The target is the molecular chaperone IbpA (HSP20 family) from Thermoactinomycetaceae, or possibly one domain of it.

Target sequence: MLRPWLAKGPEDWVGEIFLQMQRLSQELEQNRIHGDFYQKDGMLIVMIEIPGLRERHEIDVRVEGQILIVRGTTGSTDSVEESAFVYEMLLPGKVEVSRMETHADPTDRMLTIRLPLM

Starting minibinder sequence: SELFRQLRLFMRNQIQSPNQLSDEEIRRQLRALFEENGVPIDAIAEFAVEAMVEFVRRKREERRRRRQ

In silico complex, binder last:
């Protein structure tokens, strides 16, 4: 892409998109936390598999704008050391955050978050 | 700002999710993210959209090969 108009340098924001793709490529090779969502009966159901997942009260779940943010610590099966994690997900629509329900299952390493769709 | 974070998270979901959108559905969602963040849909924005669609397609293919 050549520079079709040059007053602001539009290539700067396009360049940032390519940086995001590069960072994502690296994340996909190393990230052990996997999340997805589906919709059922007006509810958004988010399922996040977190190696070393702990109990619900040790996990912070928030929604900022349309981004779900999950923060906490994990334990290793081979170590007593704790590791902090942050997992983010873009939500597919507006949700009623005040009615959010969260359940953690450390045995299955599954965090489930239910949010009513608006 | 927030646009680049949203684009990265959207692309990650489309690469990892079993409920994958078609290329045209991805284009529509990416254009919506641009519009919601005040980026007009011009030739440069369309170029960026196509680059992201191609990236998602390539990464989906890479993951499929590893599972076979």
């Amino acid at each position: 892409m050549l520079r079709p108009w040059l007053a602001k340098g539009p290539e700067d924001w396009v360049g940032e998109i390519f940086l995001q793709m590069q960072r994502l490529s690296q994340e996909l090779e190393q990230n052990r936390i996997h999340g997805d969502f589906y919709q059922k009966d007006g509810m958004l159901i988010v399922m996040i598999e977190i190696p070393g997942l702990r109990e619900r009260h040790e996990i912070d779940v928030r929604v900022e704008g349309q981004i779900l943010i999950v923060r906490g610590t994990t334990g290793s099966t081979d170590s007593v050391e704790e590791s902090a994690f942050v997992y983010e997900m873009l939500l597919p629509g507006k949700v009623e955050v005040s009615r959010m329900e969260t359940h953690a299952d450390p045995t299955d390493r599954m965090l489930t978050i239910r949010l009513p769709l608006m | 700002s927030e646009l680049f974070r949203q684009l990265r998270l959207f692309m990650r979901n489309q690469i990892q999710s079993p409920n994958q959108l078609s290329d045209e559905e991805i284009r529509r969602q990416l254009r919506a993210l641009f519009e919601e963040n005040g980026v007009p849909i011009d030739a440069i924005a369309e170029f960026a959209v196509e680059a992201m669609v191609e990236f998602v397609r390539r990464k989906r293919e890479e993951r499929r090969r590893r599972r076979q």

All structures and outcomes here are model predictions, and none has been tested experimentally.

Arg5, in the binder's first helix, packs against target Ile67 and forms a salt bridge with Glu88. Does R5Y improve binding over the baseline, the best design so far?

No, it is predicted to bind worse, so the starting design remains the baseline. Tyrosine touches both target residues and hydrogen bonds to Glu88, but a neutral hydrogen bond is probably a poor replacement for the charge pair.

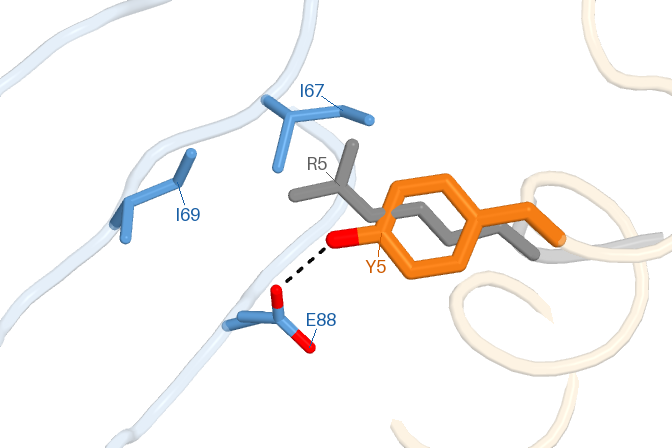
R5Y beside target Ile67, Ile69 and Glu88, with the old side chain in gray, the new one in orange and target residues in blue. Dashes in these pictures mark polar contacts in a single prediction; the description keeps to bonds found in a majority of the models.

Besides Arg5, the binder's first helix carries Arg8, which bonds to target Gln20 and Glu27. In its third helix, Phe55 lies against target Met21, Leu24 and Ser25. Does the R5H/R8I/F55L design lose affinity?

Yes, a large loss is predicted, and no reliable bound arrangement emerges. Removing two salt bridges while shrinking a hydrophobic contact could explain this, though the effects cannot be separated.

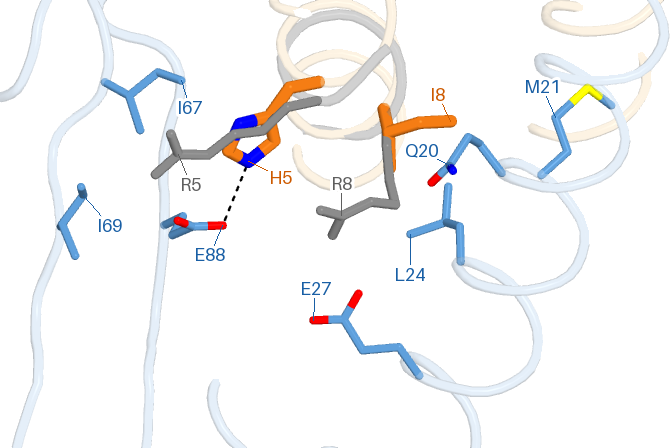
R5H and R8I with target Gln20, Leu24, Glu27, Ile67 and Glu88.

Arg12, in the binder's first helix, packs against target Leu24 and Tyr87, pairs with Glu27, and hydrogen bonds to Tyr87 and the Glu88 backbone. Does binding get better or worse with R12N?

Worse, the prediction says. Asparagine keeps only the Leu24 contact, and is probably too short, as well as uncharged, to link the target's helix to its strand.

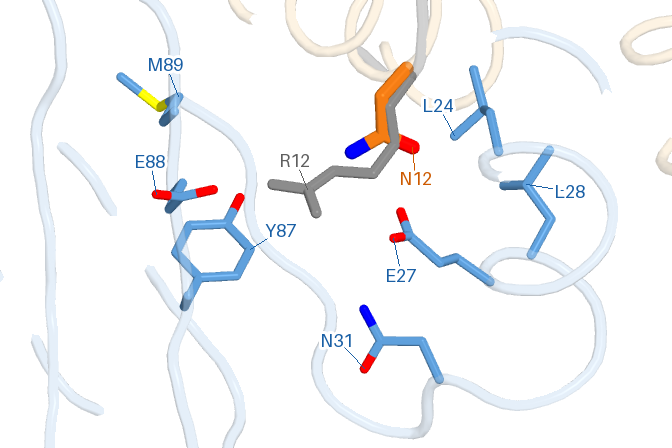
R12N with target Leu24, Glu27, Tyr87 and Glu88.

Suppose I need a binder at least as good as the baseline. Does R5I, replacing the arginine that meets target Ile67 and Glu88, clear that bar?

No, its predicted binding falls short. Isoleucine keeps the Ile67 contact but offers Glu88 nothing. As with tyrosine, the missing positive charge is the likely cost.

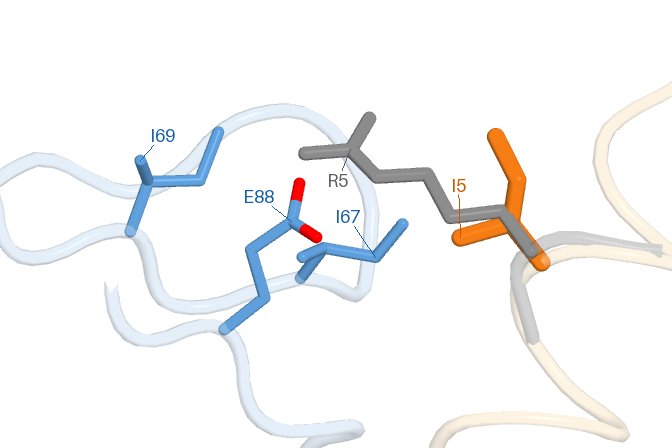
R5I with target Ile67, Ile69 and Glu88.

Ala48, in the binder's third helix, rests on target Trp13. Is A48V an improvement?

No, it is a predicted step backward. Valine reaches target Val14 and Ile17 too, yet binder Asn13 loses its hydrogen bond to target Asp36. The branched side chain may crowd a snug site and nudge the binder out of position.

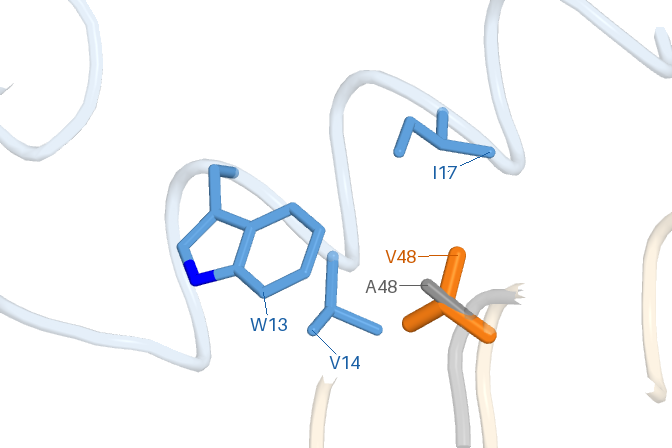
A48V with target Trp13, Val14 and Ile17.

Leu33, in the binder's second helix, packs against target Leu90. Does L33F make the binder bind better?

No, modelled binding is weaker. Phenylalanine finds no lasting target contact, and although binder Asn13 gains a hydrogen bond to the Leu90 backbone, the bonds to target Asp36 from Asn13 and to the Glu88 backbone from Arg12 disappear. The rigid ring probably fits less well than leucine.

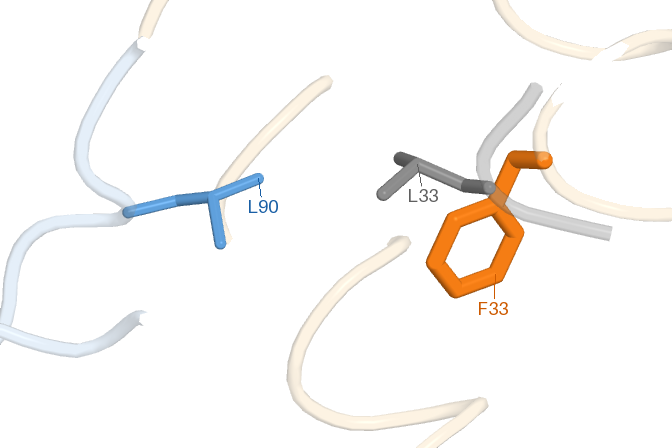
L33F near target Leu90.

Ala51, in the binder's third helix, touches target Phe18. Does the A51G design lose affinity?

Yes, predicted affinity drops sharply. Glycine only grazes target Met21, and binder Phe47 also loses its contact with Phe18. Having no side chain likely leaves a gap here, and glycine may loosen the helix.

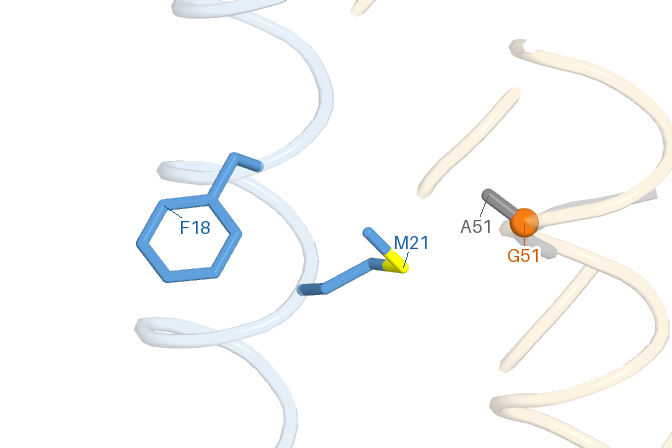
A51G with target Phe18 and Met21.

The binder's third helix also sets Met52 against target Ile17. Is binding better or worse with M52I?

Most likely worse, going by the prediction. Isoleucine keeps Ile17 and adds target Met21, but binder Phe34 loses Ile17, Phe55 loses target Ser25, and Asn13 loses its bond to target Asp36. Flexible methionine may accommodate its neighbours better than a branched residue does.

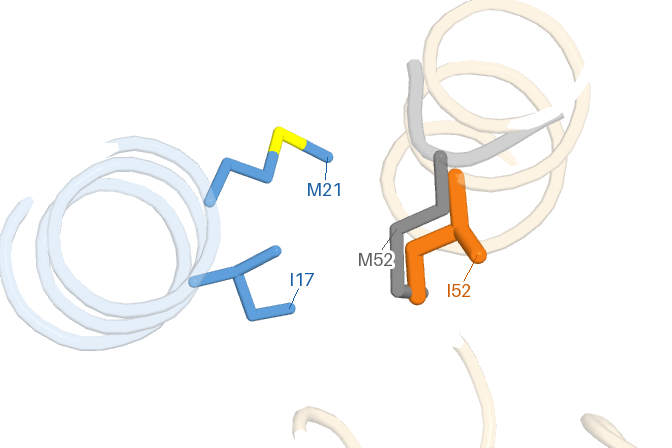
M52I with target Ile17 and Met21.

Phe10, in the binder's first helix, only brushes target Leu90. If I need to at least match the baseline, will F10L do?

No, it is expected to fall short. Leucine packs against Leu90, but binder Leu33 stops doing so. That exchange does not clearly explain the loss, and the ring may help support the binder's own fold.

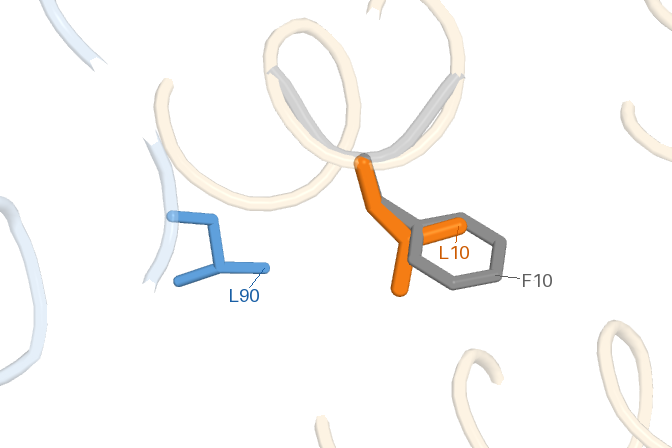
F10L near target Leu90.

Binder Asn13 hydrogen bonds to target Asp36 and touches Phe37. Binder Phe34 covers target Trp13 and Ile17, and binder Phe55 covers target Met21, Leu24 and Ser25. Is N13E/F34L/F55I an improvement?

No, it is a large step backward in predicted binding, with no dependable placement on the target. An acid facing Asp36 and the loss of two aromatic rings could each contribute.

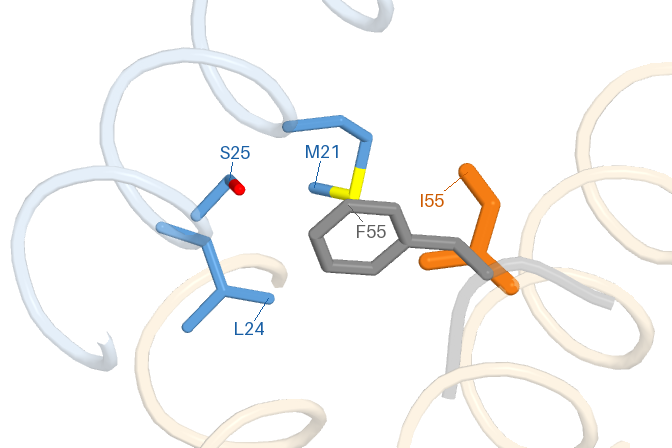
F55I with target Met21, Leu24 and Ser25.

Ser17, in a binder loop, hydrogen bonds to target Asp36. Binder Glu36 and Ala45, in the second and third helices, just skim target Gln66 and Trp13 respectively. Does S17Y/E36H/A45F improve binding?

No, computed binding is much worse. Tyrosine spreads over target Gly35, Asp36 and Phe37 and bonds to Tyr87, phenylalanine packs against Trp13, and histidine makes no stable contact. However, binder positions 13 and 17 both lose their hydrogen bonds to Asp36, and binder Leu33 leaves target Leu90. The added bulk may disturb the fit, with no single substitution clearly responsible.

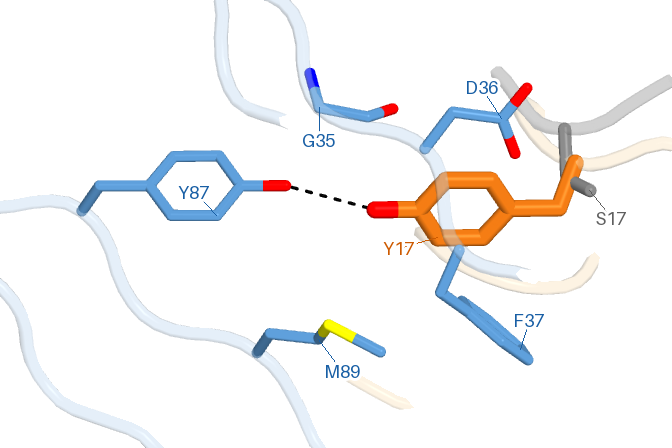
S17Y with target Gly35, Asp36, Phe37 and Tyr87.

Gln16, in the binder's first helix, touches target Leu28. In its third helix, Ile44 packs against target Trp13 and Ala45 grazes it. Does Q16S/I44R/A45M lose affinity?

Yes, a loss is predicted. Serine gives up Leu28 and only brushes target Asp36, arginine turns to target Asp12 and Val14, and methionine meets Trp13. Binder Phe34 and Ala48 both lose Trp13, so the new salt bridge to Asp12 may not repay the disrupted packing.

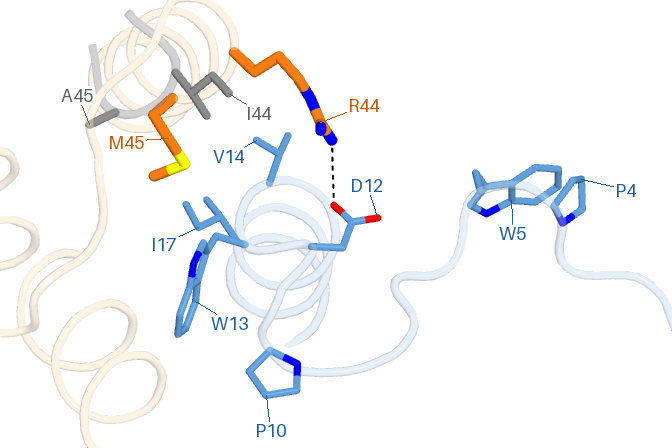
I44R and A45M with target Asp12, Trp13, Val14 and Ile17.

Binder Phe34, Ile44 and Met52 together cover target Trp13 and Ile17. Does binding get better or worse with F34K/I44Q/M52R?

Far worse, according to the prediction. The binder shifts, with lysine pairing with target Asp108, glutamine touching His103, and arginine reaching Met110 and the Asp108 backbone. Binder Phe4 and Leu7 also leave Ile17. Making this cluster polar probably removes the hydrophobic surface that seats the target's helix.

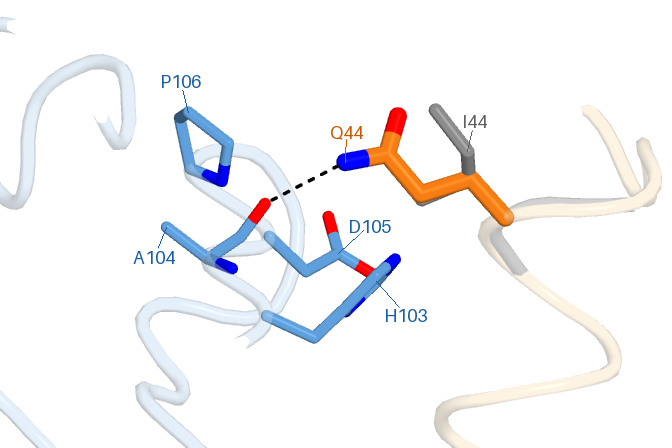
I44Q near target His103, Ala104, Asp105 and Pro106, with the old binder laid onto the new pose.

Binder Arg12 contacts target Leu24, Glu27, Tyr87 and the Glu88 backbone. I want something at least as good as the baseline, so does R12K qualify?

Yes, its predicted binding surpasses the baseline, and R12K is carried forward. Lysine keeps the Leu24 packing, the Glu27 salt bridge and the backbone hydrogen bond, while giving up Tyr87. Compared with asparagine, this suggests that reach and positive charge matter. The contacts do not show why lysine beats arginine, though its smaller tip may fit more easily.

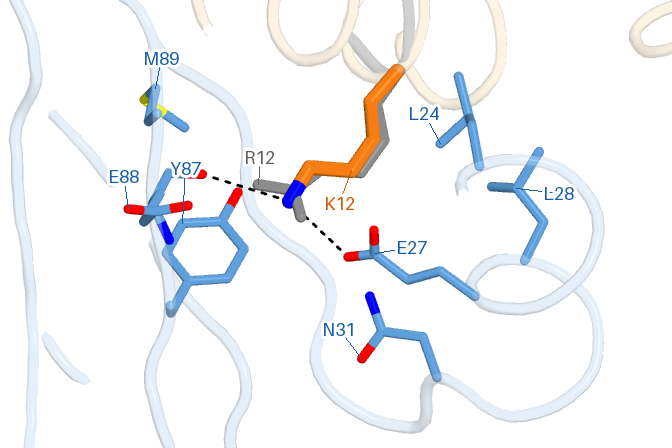
R12K with target Leu24, Glu27, Tyr87 and Glu88.

In the new baseline, binder Asn13 hydrogen bonds to target Asp36. Is N13H an improvement?

No, it is on par in predicted binding and is not kept. Histidine preserves the bond and touches target Phe37, while binder Arg8 loses a salt bridge to target Glu88. Either side chain seems able to serve as a donor to Asp36.

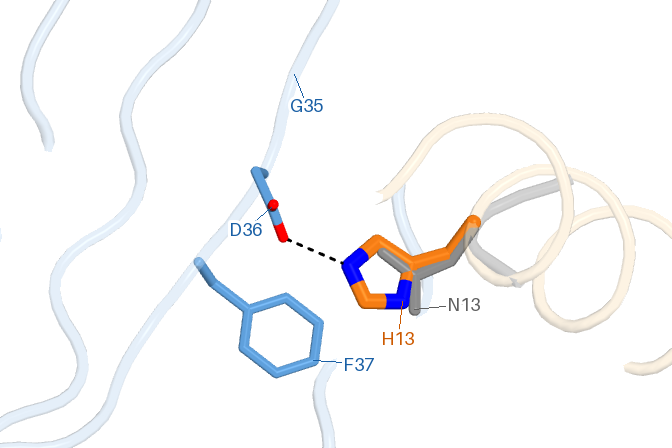
N13H with target Gly35, Asp36 and Phe37.

Leu9, in the binder's first helix, packs against target Ile67, Glu88, Met89 and Leu90. Binder Asn13 bonds to target Asp36, and binder Ala51 touches target Phe18. Does L9N/N13Q/A51V strengthen binding?

No, it is predicted to bind far worse. The binder moves, and neither Asn9 nor Gln13 holds a target contact, although valine touches Phe18 and Met21. Binder Arg5 and Gln6 also lose their contacts with the target's strands. Losing leucine's hydrophobic anchor is a plausible cause, but it is not tested alone.

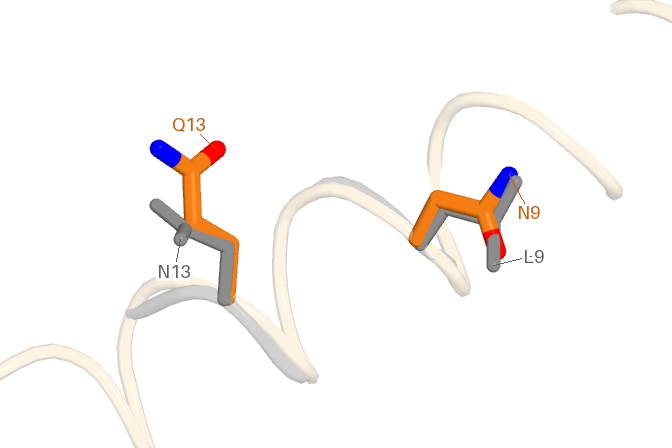
L9N and N13Q, with the old binder laid onto the new pose and no target residue close enough to draw.

Binder Arg5 meets target Ile67 and Glu88, binder Met52 touches target Ile17, and Arg63, late in the third helix, has no regular target partner. Does R5E/M52I/R63M lose affinity?

Yes, the computed loss is large. Glutamate keeps Ile67 but puts a negative charge beside Glu88. Isoleucine again adds target Met21 while binder Phe34 loses Ile17, and Met63 stays unengaged. Charge repulsion probably compounds the cost seen with M52I alone.

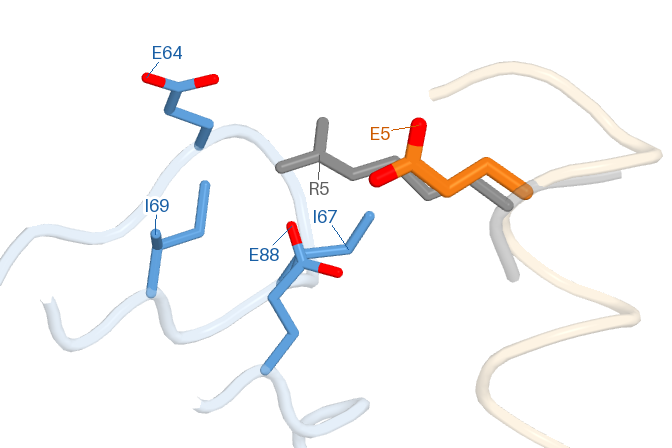
R5E with target Glu64, Ile67, Ile69 and Glu88.

Phe4, in the binder's first helix, packs against target Trp5, Trp13, Glu16, Ile17 and Gln20. Pro18, in a binder loop, grazes target Asp36, and binder Ala51 touches target Phe18. Is binding better or worse with F4G/P18K/A51E?

Better, the prediction says, and all three substitutions are kept. Glycine only skims Glu16 and Gln20, lysine bonds to Asp36 through its backbone, and glutamate still packs against Phe18. Binder Ala45 gains target Trp13 and Lys59 regains target Leu28, while a few other third-helix contacts go. Replacing proline frees a backbone NH, which may explain the new bond. No substitution can take sole credit, and the contacts do not explain why losing Phe4 is tolerated.

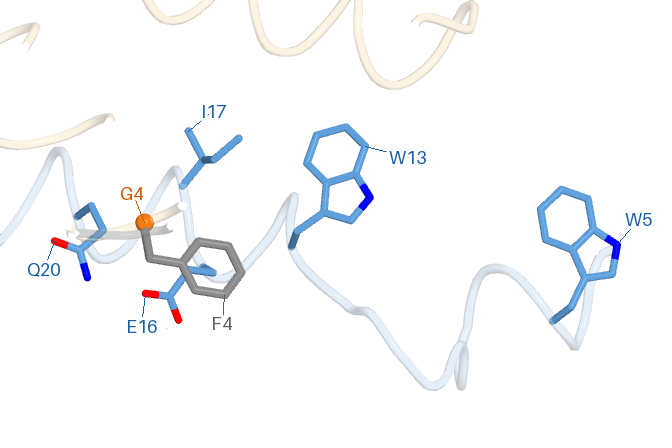
F4G with target Trp5, Trp13, Glu16, Ile17 and Gln20.

The best design overall is F4G/R12K/P18K/A51E, predicted to bind far better than the start, with a confidently modelled interface.

Final sequence: SELGRQLRLFMKNQIQSKNQLSDEEIRRQLRALFEENGVPIDAIAEFAVEEMVEFVRRKREERRRRRQ

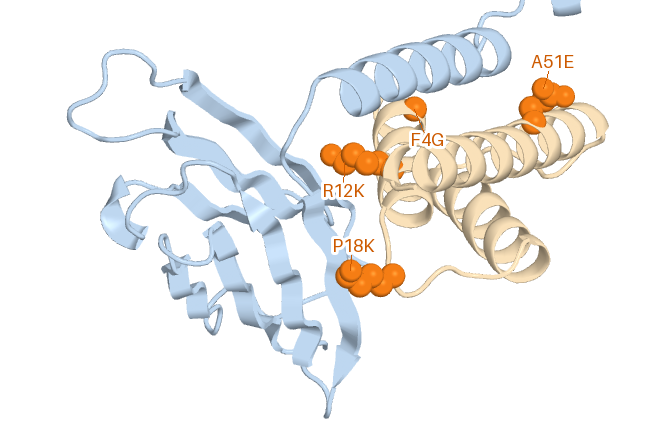
The whole final complex, with the target in pale blue, the binder in pale orange and side chains that differ from the start as orange spheres.

What does this target want from a binder?

The predictions favor hydrophobic cover along the target's helix, from Trp13 and Ile17 to Met21 and Leu24. Binder Leu7, Met11, Phe34, Ile44, Met52 and Phe55 supply it, with a small alanine at 48. Position 51 appears to need a side chain against target Phe18, and glutamate serves in the final combination. On the target's strands, binder Leu9 and Leu33 provide aliphatic packing around Leu90.

They also favor long, positive side chains at binder positions 5, 8 and 12, facing target Glu88 and Glu27, with lysine preferred at 12. Target Asp36 suits hydrogen bond donors: asparagine or histidine at binder position 13, serine at 17 and the backbone at 18.

The changes they disfavor are a neutral or acidic residue at binder position 5, a short neutral one at 12, leucine at 10, phenylalanine at 33, branching at 48 or 52, glycine at 51, and making the hydrophobic cluster polar. Extra contacts from one side chain often accompany weaker predicted binding when other residues lose theirs.